# Fitting a nanobody to the loops and helices of an M48 metallopeptidase

How does a binder grip a surface where leucines and prolines lie among charged side chains and exposed backbone? It has to cover the greasy parts without stranding a polar group. That is the problem posed by this site on an M48 family metallopeptidase from Caldilineaceae, whose sequence here may be a single domain.

The target: MTSSIHTLHFGDTAIEYTLIYAARKTLAIHVHPDRSVTVKAPAGSDFAALPPRQPPRRYVSGESFWYLGRHYRLKVSEGEREWVKLTRGYLEVTTPNKANTAYVQAQVEAWLRRQAQRHFHERVAALLPRFKPLALPEPELAVRAMKSRWGSCTGKGKITLNLHLMRAPKPCVDYVVVHELCHLVELNHGKGFYALMDRVMPDWRKRREELKQVEITQTTKYVIVNRQKIGKTMDELTTLWNENHPLDPIS

The starting nanobody: QVQLQESGGGLVQAGGSLRLSCAASGTDFSSGVFGWYRQAPGKQREWVAGIFPGGGTKYADFVKGRFTISRDNAKNTVFLQMNSLKPEDTAVYYCNRISASLFFDGNPWGKGTQVTVSS

Computed backbone of the complex, before any changes:
């Protein structure tokens, strides 16, 4: 696997991307949540890339916020009362100083954690009866921000759900909850685990696929381009970047 | 794969105590979730208590602190300490590994151990 760093210019905008040549038949372009771009190209094709490392989320008005599968925009206002509230189309934050974005971040994360605690407890309680023939003990539930997984389960009967699962539609949240409940008795993804998933949530594969689409839409953008169209890739990368900017609701 | 043998039942007066044992044979005991269940004449089998591999426990509401489930991984044994027994606790008591097979195979239950509480 060879990689190299490149820059695409569009007007006054420079888009850096990492170019990887690999044994594959298609071109893939990934626009990551940190706004870095990765291009995986067929070996022997003539293509060029570099990724920049983007800064963390800014927590300013207009920024996209996904909640239970619906898109909102952050609306930050100054006021004496501190308040975080969902309204139609907005996550409204009232804060003493909107330039203090670290404080705004803390307010939003505290609000999201409270919503996650309430919602995840409700869903575990609602879904646990589907396991009635097993008479599962009620698991301990924790909520954590995680980078690489939606949930986890320990041998002590504790499940941990990712705070960021609150971005996903309710059916996807339920899928992850059921998935971790199944791990209380089937630790590996073997035949027993999938048989249990099929019994408890017959449409789990559809929900898993929907969850993958949430990831693609909200956090990582990519396009698979037929190798015969590689000559158009610079125009397509420019178009993709503009149409699928992480703060743009169009994907 | 895991075979279970319950013991420790018997006749006891109300207010008395019994300790049930469930000996498991097989290689998966330390990773297993185990439960105690009971079935009184004319009633459906009901869950009594459960224990996770790491030692976390849960109890049915009717237990009200009277029973304690425990496990000894070195002896491949699950226990149910039953105190302050009442006549309504009279039942055959079973242990079982909680697994996907409980949905599908008609539950591989042992013979159980009879607990009889006289008034």
């Amino acid at each position: 696997m060879t990689s190299s760093i490149h820059t695409l210019h569009f007007g006054d905008t420079a888009i850096e991307y990492t170019l990887i040549y690999a044994a594959r038949k298609t071109l893939a372009i990934h626009v990551h949540p940190d706004r870095s771009v990765t291009v995986k190209a067929p070996a022997g094709s003539d293509f060029a890339a570099l990724p920049p490392r983007q800064p963390p989320r800014r927590y300013v008005s207009g920024e996209s916020f996904w909640y239970l599968g619906r898109h909102y925009r952050l609306k930050v206002s100054e006021g004496e009362r501190e308040w975080v509230k969902l309204t139609r189309g907005y996550l409204e934050v009232t804060t003493p100083n909107k330039a203090n974005t670290a404080y705004v971040q803390a307010q939003v994360e505290a609000w999201l954690r409270r919503q996650a605690q309430r919602h995840f407890h409700e869903r575990v309680a609602a879904l646990l009866p589907r396991f009635k023939p097993l008479a599962l003990p009620e698991p301990e539930l924790a909520v954590r921000a995680m980078k690489s997984r939606w949930g986890s389960c320990t041998g002590k009967g504790k499940i941990t759900l990712n705070l960021h699962l609150m971005r996903a539609p309710k059916p996807c949240v339920d899928y992850v909850v059921v998935h971790e409940l199944c791990h209380l008795v089937e630790l590996n993804h073997g035949k027993g685990f999938y048989a249990l998933m099929d019994r408890v949530m017959p449409d789990w594969r559809k929900r898993r696929e929907e969850l993958k689409q949430v990831e693609i839409t909200q956090t990582t953008k990519y396009v698979i381009v037929n190798r015969q169209k590689i000559g158009k890739t610079m125009d397509e990368l420019t178009t993709l970047w503009n149409e699928n900017h992480p703060l743009d609701p169009i994907s | 794969q895991v075979q279970l043998q319950e013991s420790g039942g018997g006749l006891v007066q109300a207010g008395g105590s019994l300790r049930l044992s469930c000996a498991a044979s097989g290689t998966d005991f330390s990773s297993g979730v185990f439960g105690w269940y009971r079935q009184a004449p004319g009633k459906q089998r009901e869950w009594v208590a459960g224990i996770f591999p790491g030692g976390g426990t849960k109890y049915a509401d009717f237990v009200k602190g009277r029973f304690t489930i425990s496990r000894d991984n070195a002896k491949n044994t699950v226990f149910l300490q039953m105190n302050s027994l009442k006549p309504e606790d009279t039942a055959v008591y079973y242990c079982n590994r909680i697994s996907a097979s409980l949905f599908f195979d008609g539950n591989p239950w042992g013979k159980g151990t009879q607990v009889t509480v006289s008034s």

Every structure and outcome here is computed, and none comes from an assay. Numbering runs sequentially along each chain rather than following an antibody scheme. A script chooses the substitutions, and each variant is compared with its parent, the best design so far.

## 1. K58R and F103L

In the binder's CDR2, Lys58 rests on target Pro137 and hydrogen-bonds to the Glu138 backbone. In CDR3, Phe103 lies against target Phe131, Pro133, Leu134, Leu196 and Arg199. Predicted binding is essentially unchanged, so the parent stays. Arg58 keeps the bond, while Leu103 no longer reaches Phe131 or Leu196. Either both changes are tolerated or they offset each other.

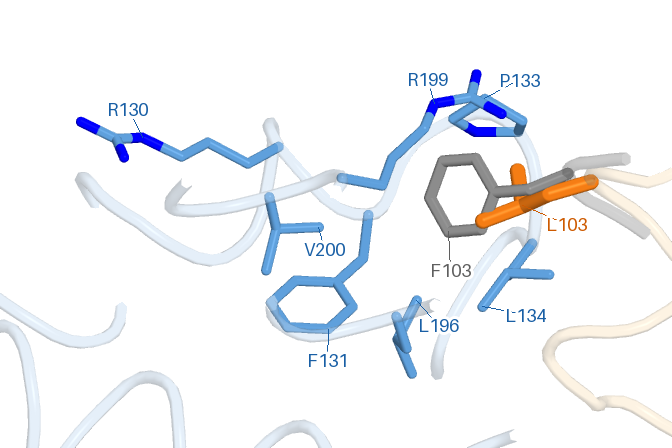
F103L, with the old side chain gray, the new one orange, and target residues including Phe131, Leu134 and Leu196 blue. Here and below, any dashes link polar atoms that lie close in one sampled model; a bond that most other predictions lack is treated as absent in the text.

## 2. V33I and P53D

Val33, in CDR1, only grazes target Leu184 and Val185, and Pro53, in CDR2, meets target Gly155. Predicted affinity decreases. No reliable pose emerges, so we cannot tell whether the added bulk or the charge is responsible.

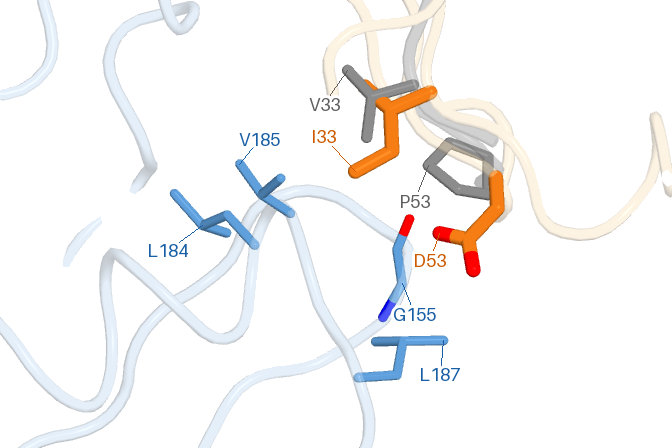
V33I and P53D with target Gly155, Leu184, Val185 and Leu187.

## 3. A100G

Ala100, in CDR3, sits against target Glu186 and Gly192, and its backbone hydrogen-bonds to Glu186. Glycine is predicted to weaken binding, and the complex becomes uncertain. Losing the methyl group may remove a snug contact and loosen the loop.

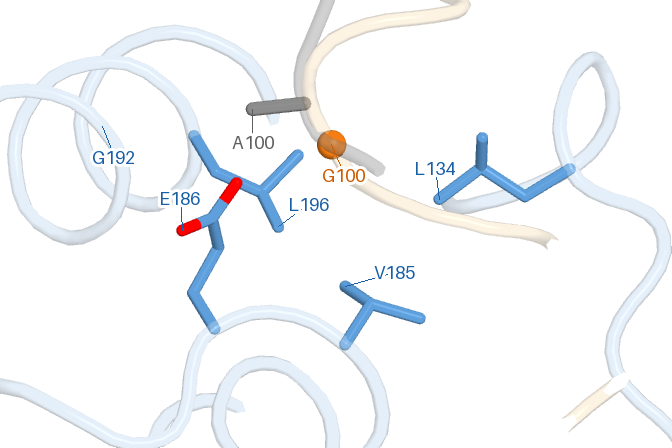
A100G with target Val185, Glu186 and Gly192.

## 4. F103E

The binder's Phe103 covers the target patch around Leu134 and Leu196. With glutamate, predicted binding is reduced and no dependable pose is found. Although target Arg199 is nearby, a carboxylate probably suits this largely nonpolar patch poorly.

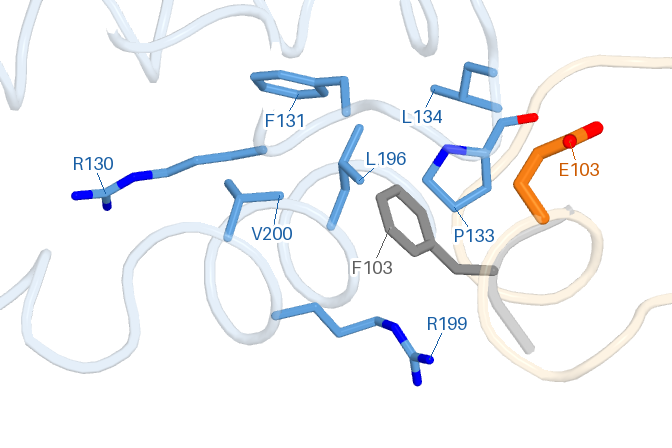
F103E with target Leu134, Leu196 and Arg199.

## 5. G50K and F103W

Gly50, in CDR2, just brushes target Pro137, while Phe103 occupies the leucine-lined patch. This variant is predicted to bind more weakly, and its placement is unresolved. Either larger side chain could crowd the interface.

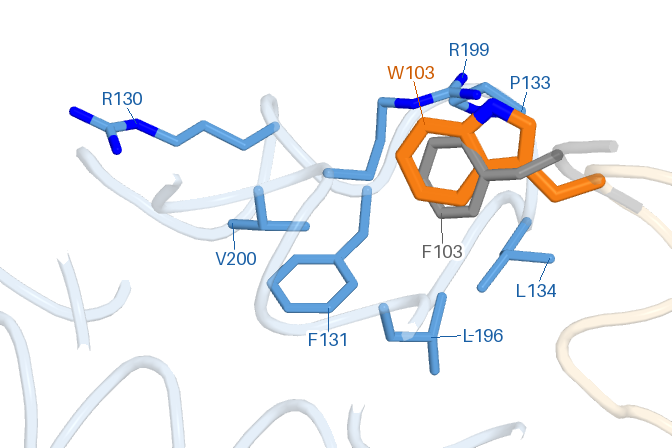
F103W with target Phe131, Leu134 and Leu196.

## 6. A100T

We return to the binder's Ala100, beside target Glu186 and Gly192. Threonine is expected to hurt. The pose is uncertain, but a branched side chain may fit badly so close to the target's backbone.

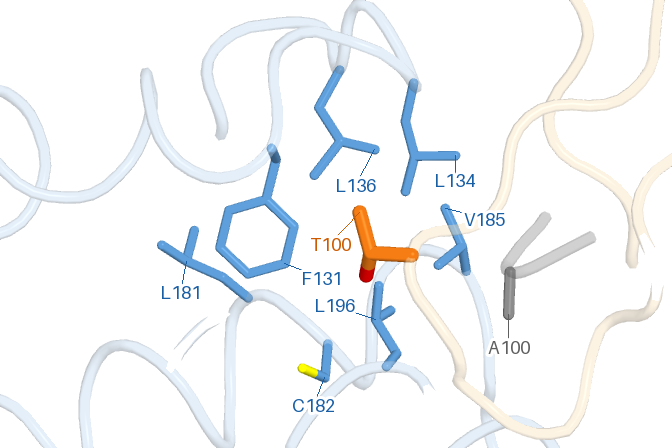
A100T laid onto the parent's pose, with target Leu134, Val185 and Leu196.

## 7. P53N and K58R

The binder's Pro53 touches target Gly155, and Lys58 bonds to the target's Glu138 backbone. Predicted binding is improved, and this becomes the parent. Asn53 now meets target Leu187. Arg58 keeps the Glu138 bond and also reaches the backbone of target Gly157, as its broad guanidinium group allows. Phe103 slips off target Phe131. Either substitution could supply the gain.

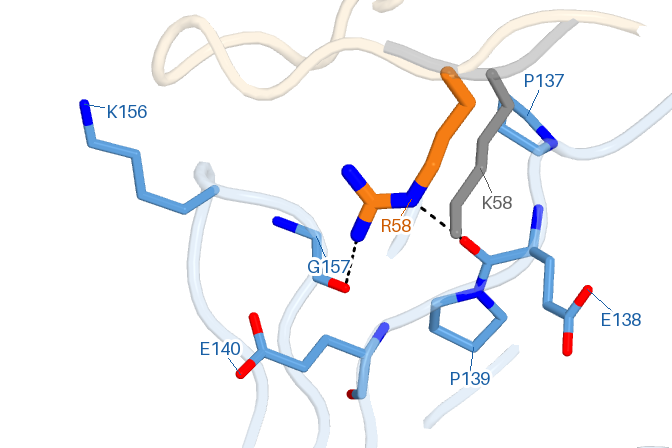
K58R with target Pro137, Glu138 and Gly157.

## 8. F103D

In this parent, Phe103 contacts target Pro133, Leu134, Leu196 and Arg199. Aspartate makes predicted affinity decrease sharply, leaving no credible pose. As with glutamate, the likely cost is putting a charge where nonpolar surface needs covering.

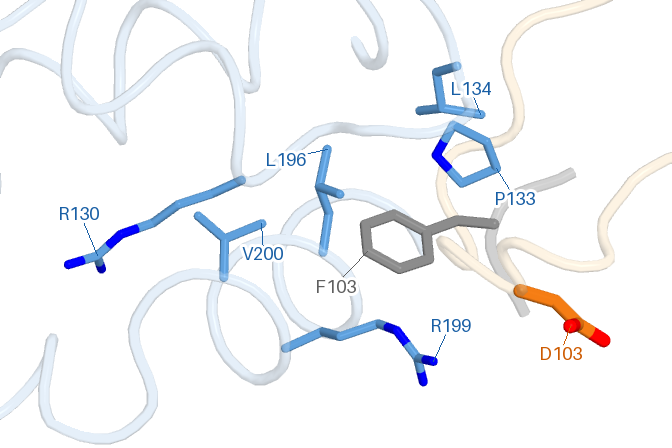
F103D with target Pro133, Leu134, Leu196 and Arg199.

## 9. F103G

Here the Phe103 side chain, which spans target Leu134 and Leu196, is removed altogether. Predicted binding is reduced, with no settled complex. Glycine brings no charge, which suggests that the nonpolar packing itself matters.

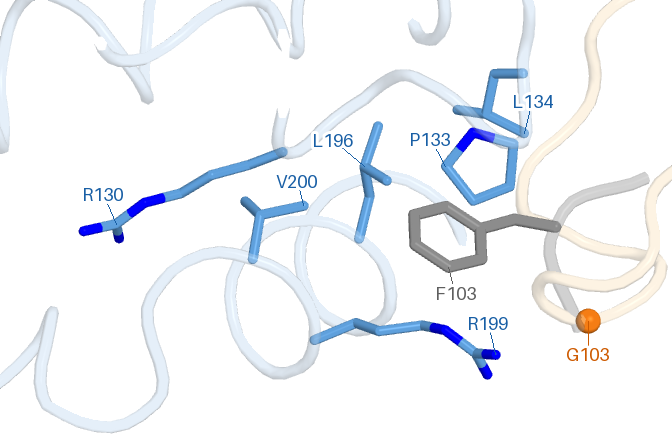
F103G with target Leu134, Leu196 and Arg199.

## 10. R97K and L102R

Both positions are in CDR3, where Arg97 has no lasting target contact and Leu102 leans on target Leu134. The variant is predicted to bind more tightly, and both substitutions carry forward. Lys97 still makes no lasting contact, and Arg102 still touches Leu134, plausibly through its hydrocarbon stem. The binder's Ile98 loses target Val185. These contacts do not explain the gain.

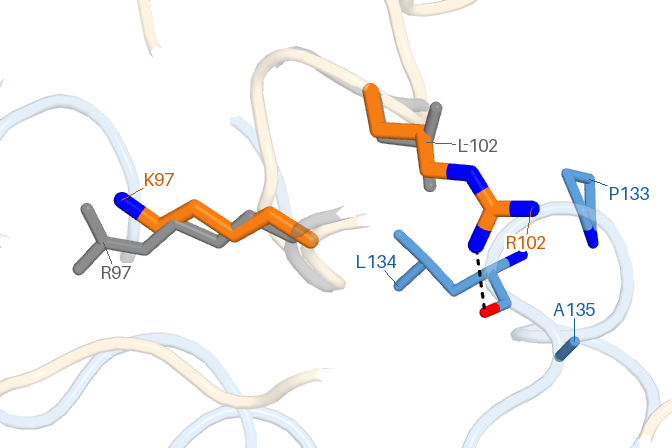
L102R and R97K with target Pro133, Leu134 and Ala135.

## 11. A100V

The binder's Ala100 still lies against target Gly192 and bonds through its backbone to Glu186. With valine, predicted affinity decreases. Val100 reaches target Leu196, but the hydrogen bond disappears, as does the contact between Asn53 and target Leu187. The branch probably pushes the loop out of position.

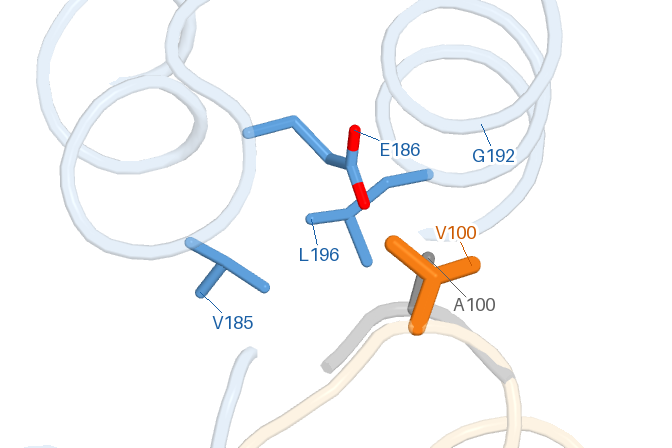
A100V with target Glu186, Gly192 and Leu196.

## 12. N53P

Asn53, which touches target Leu187 in the parent, reverts to proline. This is predicted to weaken binding greatly, and no trustworthy pose remains. Asparagine therefore matters in this background, perhaps because it permits a CDR2 shape that proline restricts.

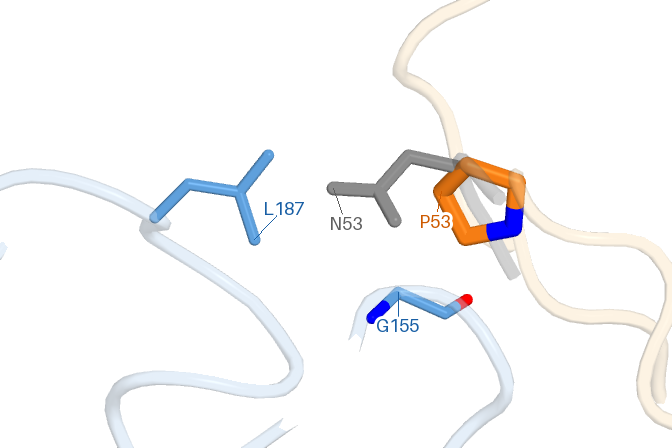
N53P with target Gly155 and Leu187.

## 13. A100P

Proline replaces Ala100, whose backbone bonds to target Glu186. Predicted binding is reduced. Pro100 touches target Val185, Glu186 and Leu196 but loses Gly192 and the hydrogen bond, and the binder's Phe104 leaves Leu196. Proline has no backbone NH to donate, a likely part of the cost.

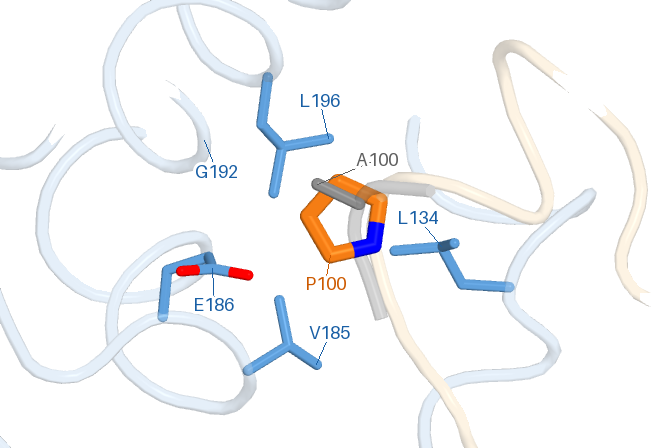
A100P with target Val185, Glu186, Gly192 and Leu196.

## 14. G50Q

The binder's Gly50 offers almost nothing to target Pro137. Glutamine is predicted to strengthen binding, giving us a new parent. Gln50 lies against Pro137, apparently filling a gap. The interface also shifts: Ile98 regains target Val185 and framework Trp109 meets target Ala135, while Phe52 leaves target Pro137 and Leu184, and Asn53 leaves Leu187.

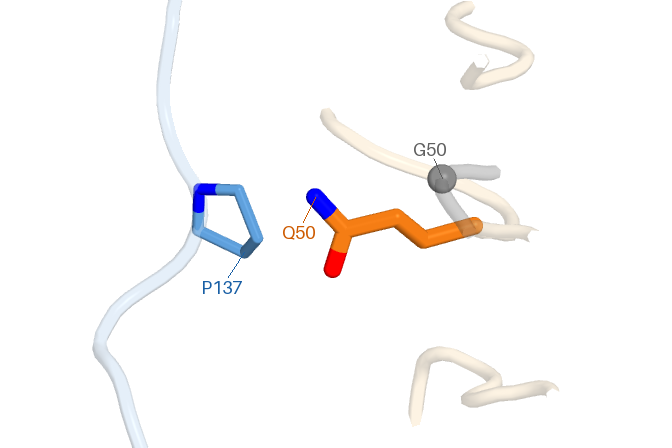
G50Q with target Pro137.

## 15. R58P and F103Y

Arg58 bonds to the target's Glu138 backbone, and Phe103 fills its patch, again including target Phe131. Predicted affinity decreases steeply. Tyr103 keeps the packing and adds a hydrogen bond to the target's Arg130 backbone, but Pro58 loses touch with the target, and Trp109 leaves Ala135. The lost Glu138 bond is a plausible cause, though neither substitution is tested alone.

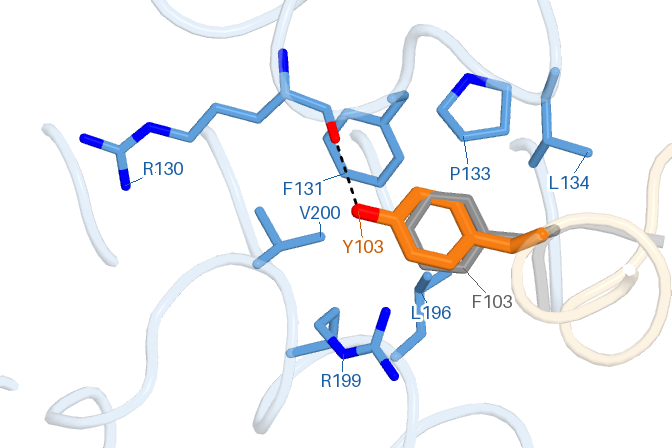
F103Y with target Arg130, Phe131, Leu134 and Leu196.

## 16. S101E

Ser101, in CDR3, has no persistent contact with the target. Glutamate is expected to help, and it carries forward. Glu101 makes no persistent contact either, so direct interactions cannot explain the result. Loop shape or longer-range electrostatics might.

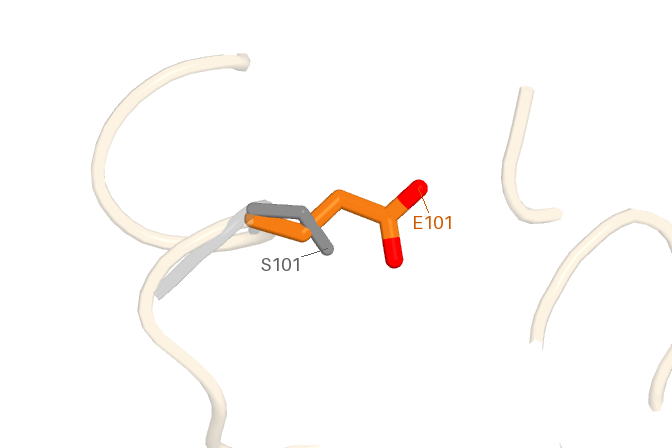
S101E, with no target residue close enough to be drawn.

## 17. G56K and R58K

In CDR2, Gly56 skims target Lys156, and Arg58 holds the target's Glu138 backbone. This variant is predicted to bind far more weakly, with no convincing pose. Lys56 may repel Lys156 or strain the turn, and Lys58 may be the poorer anchor, but we cannot separate the two.

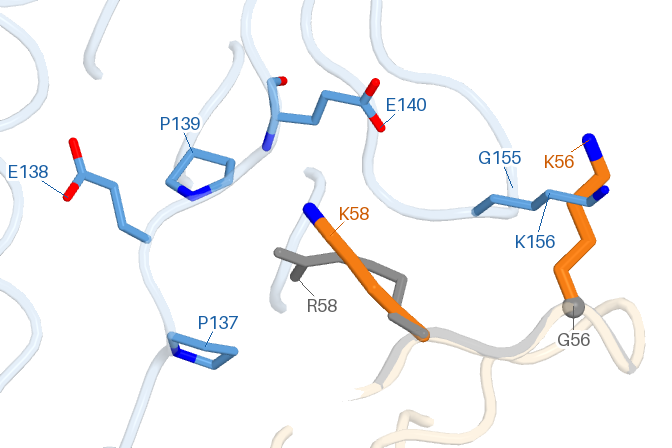
R58K and G56K laid onto the parent's pose, with target Glu138, Gly155 and Lys156.

## What this target wants

The best design is variant 16, carrying G50Q, P53N, K58R, R97K, S101E and L102R. It is predicted to bind far more tightly than the starting nanobody, and its modelled interface is well defined.

Its sequence: QVQLQESGGGLVQAGGSLRLSCAASGTDFSSGVFGWYRQAPGKQREWVAQIFNGGGTRYADFVKGRFTISRDNAKNTVFLQMNSLKPEDTAVYYCNKISAERFFDGNPWGKGTQVTVSS

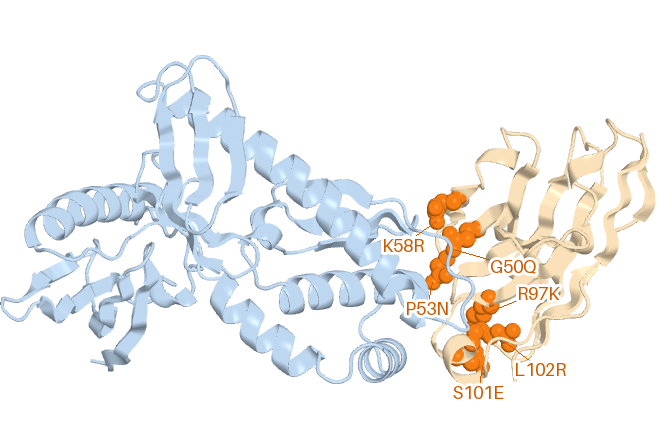
The final complex, with the target pale blue, the binder pale orange and the side chains that differ from the start as orange spheres.

In CDR3, the predictions favor an uncharged, hydrophobic side chain at 103 to cover the target's Phe131, Leu134 and Leu196. Phenylalanine serves and leucine may be tolerated, while acids and glycine are best avoided. Tryptophan and tyrosine remain untested on their own. At 100, they favor alanine, which fits against target Gly192 and keeps the backbone bond to Glu186. Glycine, proline and the branched threonine and valine all lower predicted affinity.

In CDR2, the predictions favor glutamine over glycine at 50, against target Pro137, and asparagine over proline at 53. At 58 they favor a long hydrogen-bond donor, here arginine, for the target's Glu138 backbone. Proline at 58 and lysine at 56 call for caution, though each appears only in a pair.

Around these positions, the binder's Phe52 covers the target from Gly155 to Gly157, Ile98 and Phe104 meet its helices, and Tyr37, Trp47, Asn107 and Trp109 line the loop from Pro133 to Pro137. Glu101 and the Lys97–Arg102 pair are also favored, for reasons the contacts leave open. Overall, the predictions favor covering the nonpolar patches while preserving the backbone hydrogen bonds beside them.